# A nanobody against a VapC toxin

The target is a bacterial VapC family toxin from a type II toxin-antitoxin system.

Target sequence: MRILLDTHIVLWALADSPRLSARAREVLTDPANDCWVSSGSVWEIVIKVALGKHHLGFPLAQLEAAIAEAGFQSLDVTMRHALAVEYVKTPHADPFDRLLLAQCEVETLRLLTTDKSLSQLHVALAC

Starting nanobody, numbered sequentially rather than by an antibody scheme: EVQLVESGGGVVQPGGSLRLSCVASRITVSDRDMAWYRQTPGNQRDWLATILESGSTIYADSVKGRFTVSRDNAKNTVYLQMNSLRPEDTALYYCRDFDDNYWGQGTLVTVSS

Predicted complex (target, then binder):
């Protein structure tokens, strides 16, 4: 299955956080799954770290290498992804979540998320 | 006043091993992400390894497979086990509390024949 990780899932996976559910760990470690990290999530992480709202336990310069070492693939945000946000049907989701949903639509990915407001969408994998 | 005190530095031959200790006061090391850095004269401090609050460990590529970070919660101490030491590992080694950005004073490691 081709899976896009929401930003909190990325953070918790890289930190080996107890907040990462058993279901999420099962999805992330299944060799049949192809897990992707959006550069939009990377940008959100950079913002949160700069504001002092999160820390990574390693320098931001190591983030790309950490993503690759975890076995995740990188997904760039394209002009097509950005324009597709217009058609995302969750107007109350924050801009980063709406971008991820647009990328899932364009790239035919499922979104792994703990957000209950998103988990009801056909594209979402609840965890 | 948080204090991090590094020790265990010294002179060792190439291929040798050394274990560094970082004893913390006024913080609990198991509640923090604790890191090791090193610095050579005229350069920035280089990150080496972190032991996360969860107990999981992360390493820079330059030391992966040779260095191991660990902790002893009863002694409130973080360790860096350094194996297969090379002359380029010669540096001043620092312990860091990543959560609140506290640093120790450093312990010198010299790898020389």
């Amino acid at each position: 299955m081709r899976i896009l990780l929401d930003t909190h899932i990325v953070l918790w996976a890289l930190a080996d956080s107890p907040r990462l559910s058993a279901r999420a760990r099962e999805v992330l470690t299944d060799p049949a799954n192809d897990c992707w990290v959006s550069s939009g999530s990377v940008w959100e992480i950079v913002i949160k770290v700069a504001l002092g709202k999160h820390h990574l336990g390693f320098p931001l310069a190591q983030l790309e290498a950490a993503i690759a070492e975890a076995g995740f693939q990188s997904l760039d945000v394209t002009m097509r992804h950005a324009l597709a946000v217009e058609y995302v049907k969750t107007p109350h989701a924050d801009p980063f979540d709406r971008l991820l949903l647009a990328q899932c639509e364009v790239e035919t990915l499922r979104l792994l998320t703990t957000d209950k407001s998103l988990s009801q969408l056909h594209v979402a994998l609840a965890c | 006043e948080v204090q991090l005190v590094e020790s265990g530095g010294g002179v060792v031959q190439p291929g040798g091993s050394l274990r560094l200790s970082c004893v913390a006061s006024r913080i609990t090391v198991s509640d923090r992400d604790m890191a090791w850095y090193r610095q050579t004269p005229g350069n920035q401090r280089d990150w080496l390894a972190t032991i996360l609050e969860s107990g999981s460990t992360i390493y820079a590529d330059s030391v992966k497979g040779r260095f191991t970070v660990s902790r002893d919660n009863a002694k409130n101490t973080v360790y860096l086990q350094m194996n297969s030491l090379r002359p380029e590992d010669t540096a001043l080694y620092y312990c860091r509390d990543f959560d609140d950005n506290y640093w120790g004073q450093g312990t010198l490691v010299t790898v020389s024949s």

Nothing here has been assayed, so every structure and every effect on binding is a model's prediction.

## The binder's CDR2 and CDR3 loops

Let's begin with L52→F/D99→S, in the binder's CDR2 and CDR3 respectively. The starting design cannot be placed reliably, so we can assign no contacts to the old residues. Predicted binding seems far stronger than for the start. F52 rests on target A15, G57 and F58, while S99 grazes target H55. The ring plausibly supplies a hydrophobic anchor, though we can't separate the two changes. This mutant becomes our baseline.

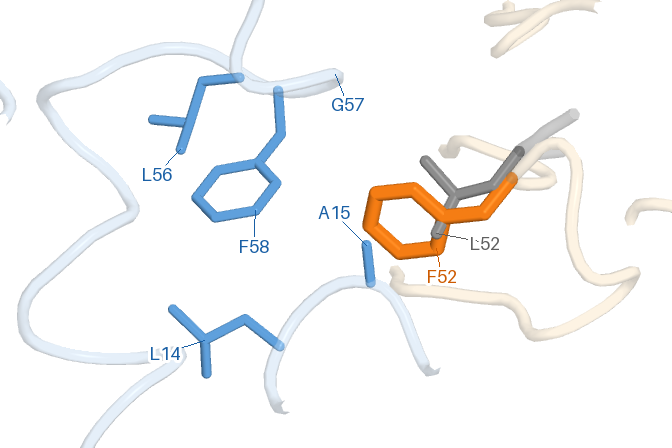
L52→F beside target A15, G57 and F58, with the old side chain gray, the new one orange and target residues blue. In every panel, a dashed line is a polar contact in that particular model; the description keeps to bonds found in a majority of the models.

Now take F52→L/F98→Q, which replaces that ring and a CDR3 ring lying on target G57 and F58. Here's what the pair does: it sharply lowers predicted affinity. The binder no longer settles into a dependable position, perhaps because so much nonpolar surface goes at once.

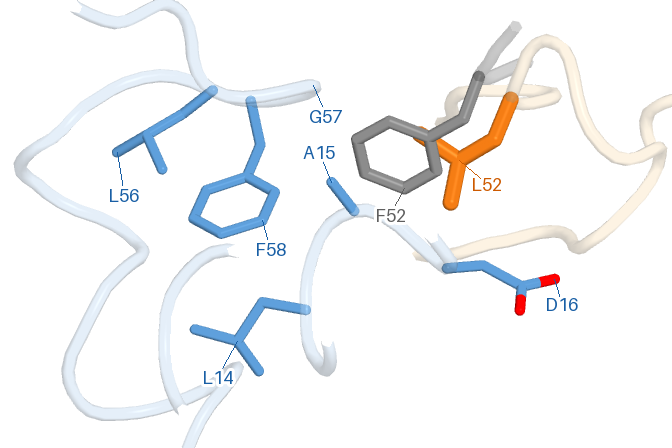
F52→L near target A15, G57 and F58.

## The CDR2 edge beside target D16

Next is S54→I. The serine hydrogen-bonds to the backbone of target A15 and D16 and sits against D16. When we examine modelled binding, the result is a large loss. Again the placement is uncertain. Isoleucine has no hydroxyl for those bonds, and its branching may crowd the backbone.

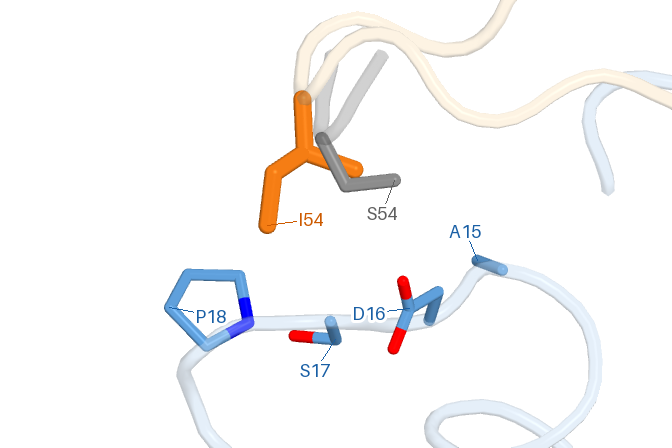
S54→I near target A15, D16, S17 and P18.

Consider S56→R/F98→T. Binder S56 touches and hydrogen-bonds to target D16, and F98 covers target G57 and F58. Computed binding strength seems higher than the baseline's. R56 stays against D16 and reaches the backbone of target A13. T98 touches G57 and bonds to target H55 through both backbone and side chain, while binder T50 loses its packing on G57. The new bonds and a positive charge near D16 may both help, and we carry both changes forward.

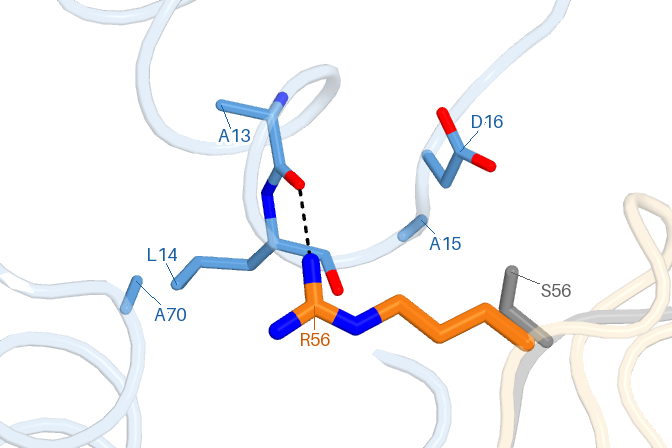
S56→R near target A13, L14 and D16.

With S54→A/R56→T, we replace the two residues that bond to the target backbone at A13, A15 and D16. The effect is to cut predicted affinity steeply. Both new residues touch D16, and T56 hydrogen-bonds to it, but the backbone bonds are gone. That suggests simply contacting D16 is not enough.

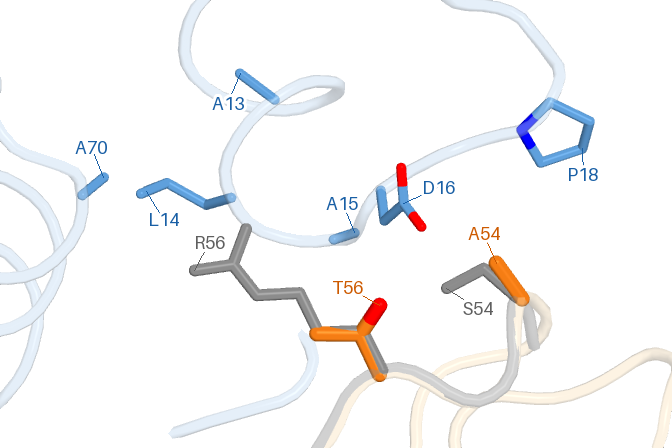
S54→A/R56→T near target A13, A15 and D16.

S54→D puts an acid where serine bonds to the backbone of target A15 and D16. For modelled binding, the result is a heavy loss against the baseline. No reliable complex emerges. Aspartate normally cannot donate a hydrogen bond, and its charge probably repels D16.

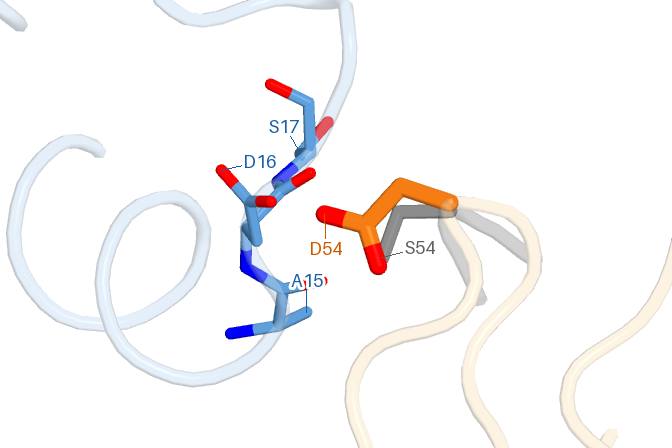
S54→D laid onto the baseline's pose, near target A15, D16 and S17.

## Around target H55 and G57

Back in CDR3, S99→N replaces a serine that only skims target H55. Predicted binding seems stronger than for the baseline. Asparagine packs against the histidine, so its extra reach probably closes a gap. This is our new baseline, and in its model binder R56 bonds to the backbone of target L14.

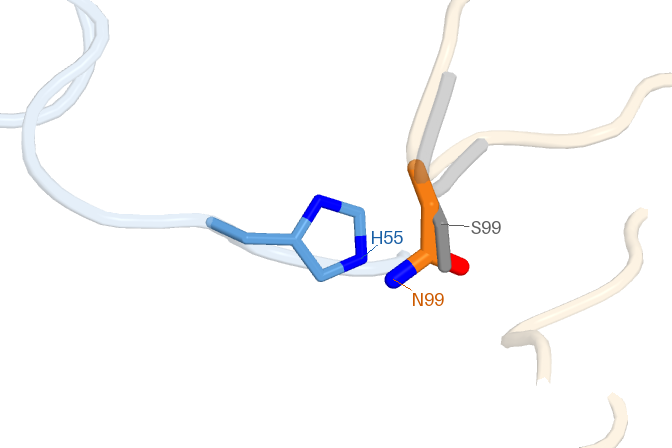
S99→N beside target H55.

Now F52→R/T98→Y. F52 lies on target A15 and F58, and T98 bonds to target H55 and touches G57. Here's what this does: it greatly lowers expected affinity. R52 bonds to the backbone of target L14, A15 and L56, and Y98 covers H55, G57 and F58. But position 98 loses its H55 bonds, binder D33 loses its own, and S54 lets go of A15. The new contacts apparently cannot repay those losses.

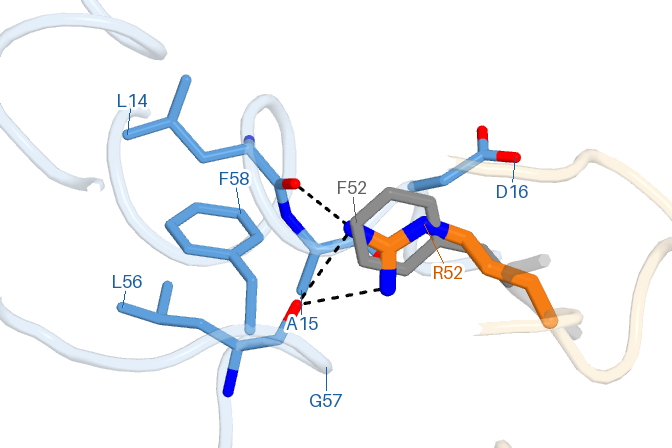
F52→R near target L14, A15, L56 and F58.

T50→N changes a CDR2 threonine bonded to the backbone of target G57. We look at computed binding and find a large loss. Yet asparagine keeps that bond, and binder N99 gains one to target H55. The contacts don't explain this result.

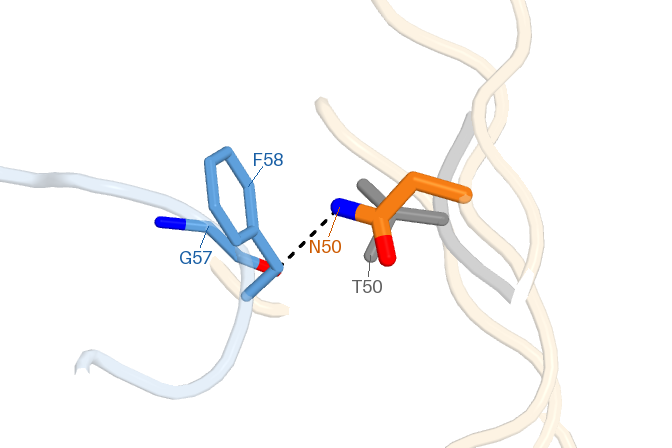
T50→N beside target G57 and F58.

In CDR1, D33→N neutralizes an aspartate that hydrogen-bonds to target H55 and rests on G57. Binding seems far weaker in the prediction. N33 only brushes target H55, L56 and G57, and binder T98 also loses its side-chain bond to H55. The carboxylate may hold the histidine where CDR3 can engage it, a job the similarly sized amide seems unable to do.

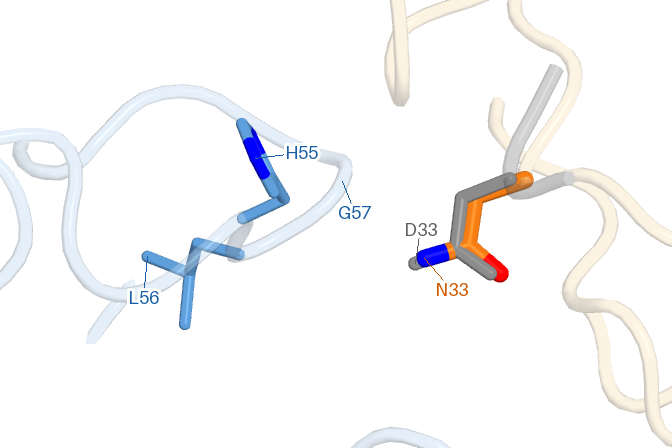
D33→N near target H55, L56 and G57.

## CDR2 and its neighbouring loops

Take R56→F/N99→R. R56 bonds to the backbone of target L14 and touches D16, while N99 leans on target H55. Together these changes strongly lower predicted affinity. F56 lies on A15 and D16 but cannot make the backbone bond. R99 hardly meets H55, and binder D33 and T98 lose their side-chain bonds to it. Either site could account for the drop.

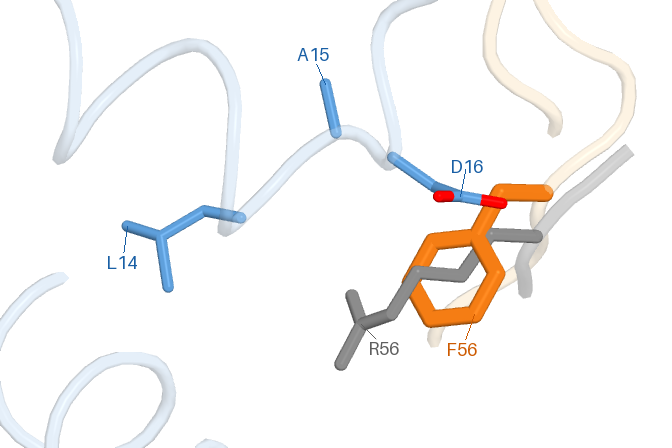
R56→F near target L14, A15 and D16.

F52→P/S54→G replaces the ring on target A15 and F58 and the serine bonded to the A15 and D16 backbone. In modelled binding, the result is a major loss. P52 reaches only A15, G54 keeps just a main-chain bond to A15, and binder R56 releases target L14. Proline and glycine may also reshape the loop.

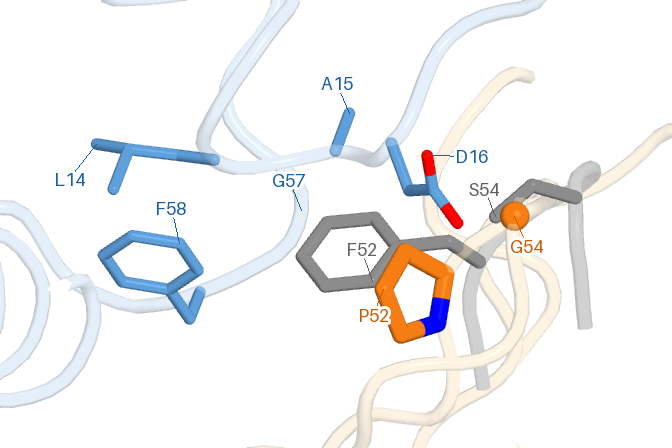
F52→P/S54→G near target A15, D16 and F58.

Next comes A35→V/N99→S. A35, in CDR1, just grazes target G57, and N99 sits against target H55. Computed binding seems much weaker than the baseline's. V35 adds no contact, S99 scarcely reaches H55, and D33 and T98 lose their side-chain bonds to the histidine. This fits the earlier preference for asparagine, though valine may contribute too.

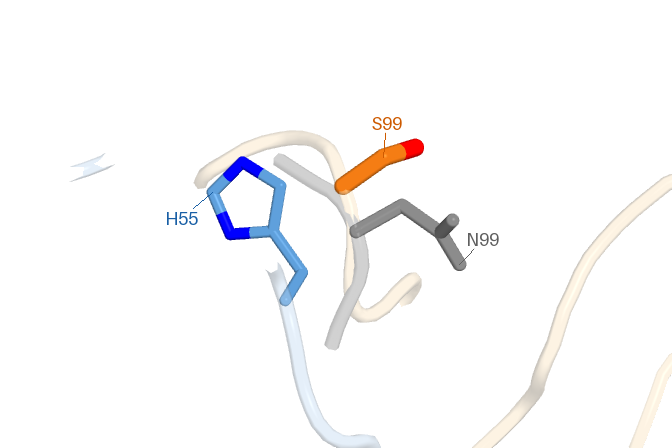
N99→S beside target H55.

F52→Y/I58→L alters two CDR2 residues that touch target F58, with F52 also touching A15. Here's the effect: predicted affinity falls sharply. Both still meet F58, and Y52 adds contact with target L14 and a bond to the backbone of target L56. However, D33 comes off G57 and T98 loses a bond to H55, hinting at a shifted fit.

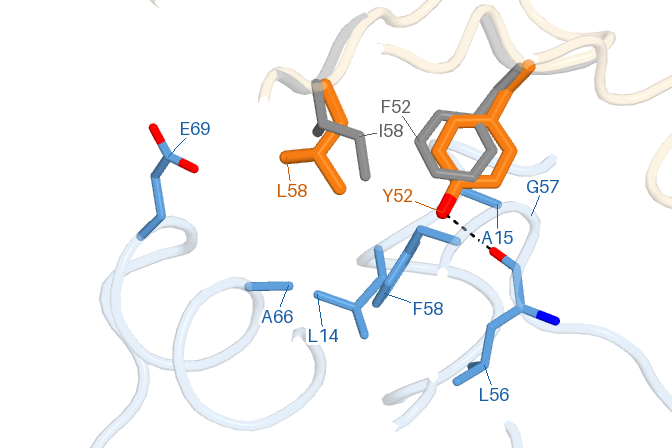
F52→Y/I58→L near target L14, A15, L56 and F58.

With A35→P/S54→H, we change the alanine skimming target G57 and the serine bonded to target A15 and D16. Examining expected binding, we get a large loss. P35 remains peripheral, while H54 lies on target S17 and P18 without serine's backbone bonds. D33 and T98 also lose their side-chain bonds to target H55. Histidine may be too bulky here, and proline could strain the fold.

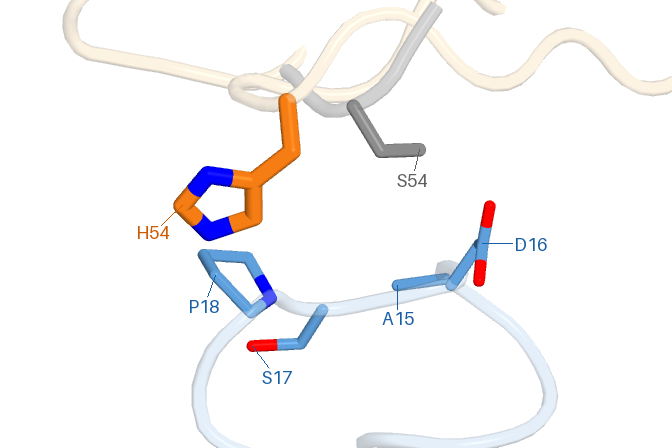
S54→H near target A15, D16, S17 and P18.

Now I58→L alone, replacing the binder isoleucine that rests on target F58. Predicted binding seems about level with the baseline. Leucine keeps that contact and also reaches target A66, so either aliphatic shape appears to serve. The baseline keeps isoleucine.

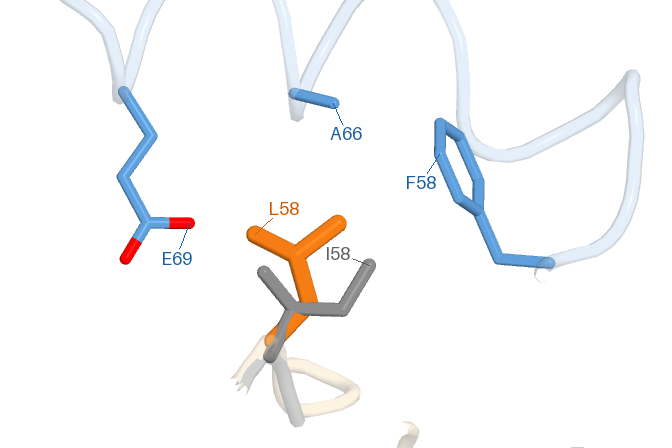
I58→L near target F58, A66 and E69.

F52→Y alone adds a hydroxyl to the ring on target A15 and F58. Here's what it does: it lowers modelled affinity substantially. The ring keeps both contacts, but again D33 leaves G57 and T98 loses a bond to H55. The hydroxyl may disturb a snug fit, and tyrosine probably explains the loss in the mutant that paired it with leucine.

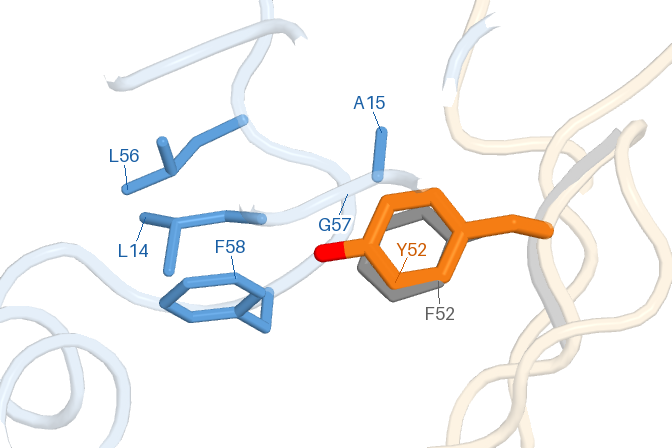
F52→Y near target A15, L56, G57 and F58.

Consider D33→S/S54→H. D33 bonds to target H55 and touches G57, and S54 bonds to the A15 and D16 backbone. For computed binding, the result is a steep loss. S33 only brushes G57, and H54 lies on target P18. Both sets of hydrogen bonds disappear, so either change may be responsible.

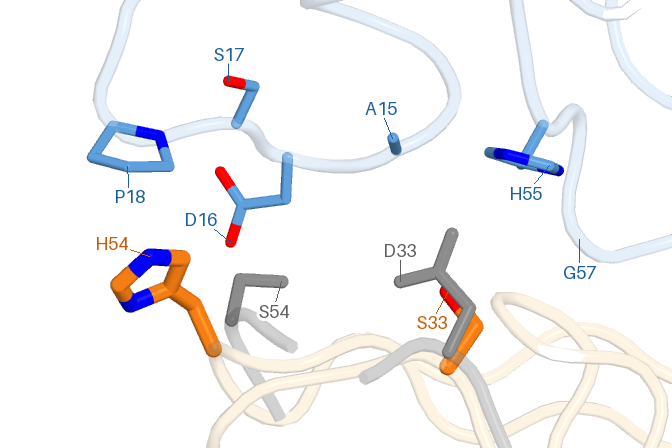
D33→S/S54→H near target A15, D16, P18, H55 and G57.

## The interface as a whole

The best design is the baseline reached with S99→N. Relative to the start it carries L52→F/S56→R/F98→T/D99→N, and it has a confident modelled interface and far stronger predicted binding.

Final sequence: EVQLVESGGGVVQPGGSLRLSCVASRITVSDRDMAWYRQTPGNQRDWLATIFESGRTIYADSVKGRFTVSRDNAKNTVYLQMNSLRPEDTALYYCRDTNDNYWGQGTLVTVSS

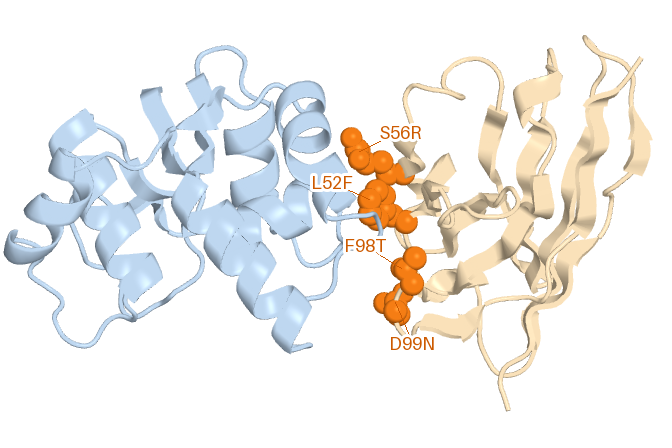
The final complex, with the target pale blue, the binder pale orange and side chains that differ from the start as orange spheres.

So what does this target want? The predictions favor phenylalanine at binder position 52, on target A15 and F58, with an aliphatic neighbour at 58. Along the target's L14 to D16 backbone, they favor hydrogen-bond donors: a small serine at 54 and a long arginine at 56.

Around target H55, they favor an acid at 33, threonine at 98 and asparagine at 99, with threonine at 50 bonding to the G57 backbone. In the framework, W47 rests on target F58, P59 and Q62, and K64 forms a salt bridge with target E69, though neither is varied here.

The predictions argue against tyrosine at 52, bulk or negative charge at 54, asparagine at 50 and neutralizing D33. Extra contacts elsewhere don't appear to make up for disturbing the bonds to H55 or the backbone around A15.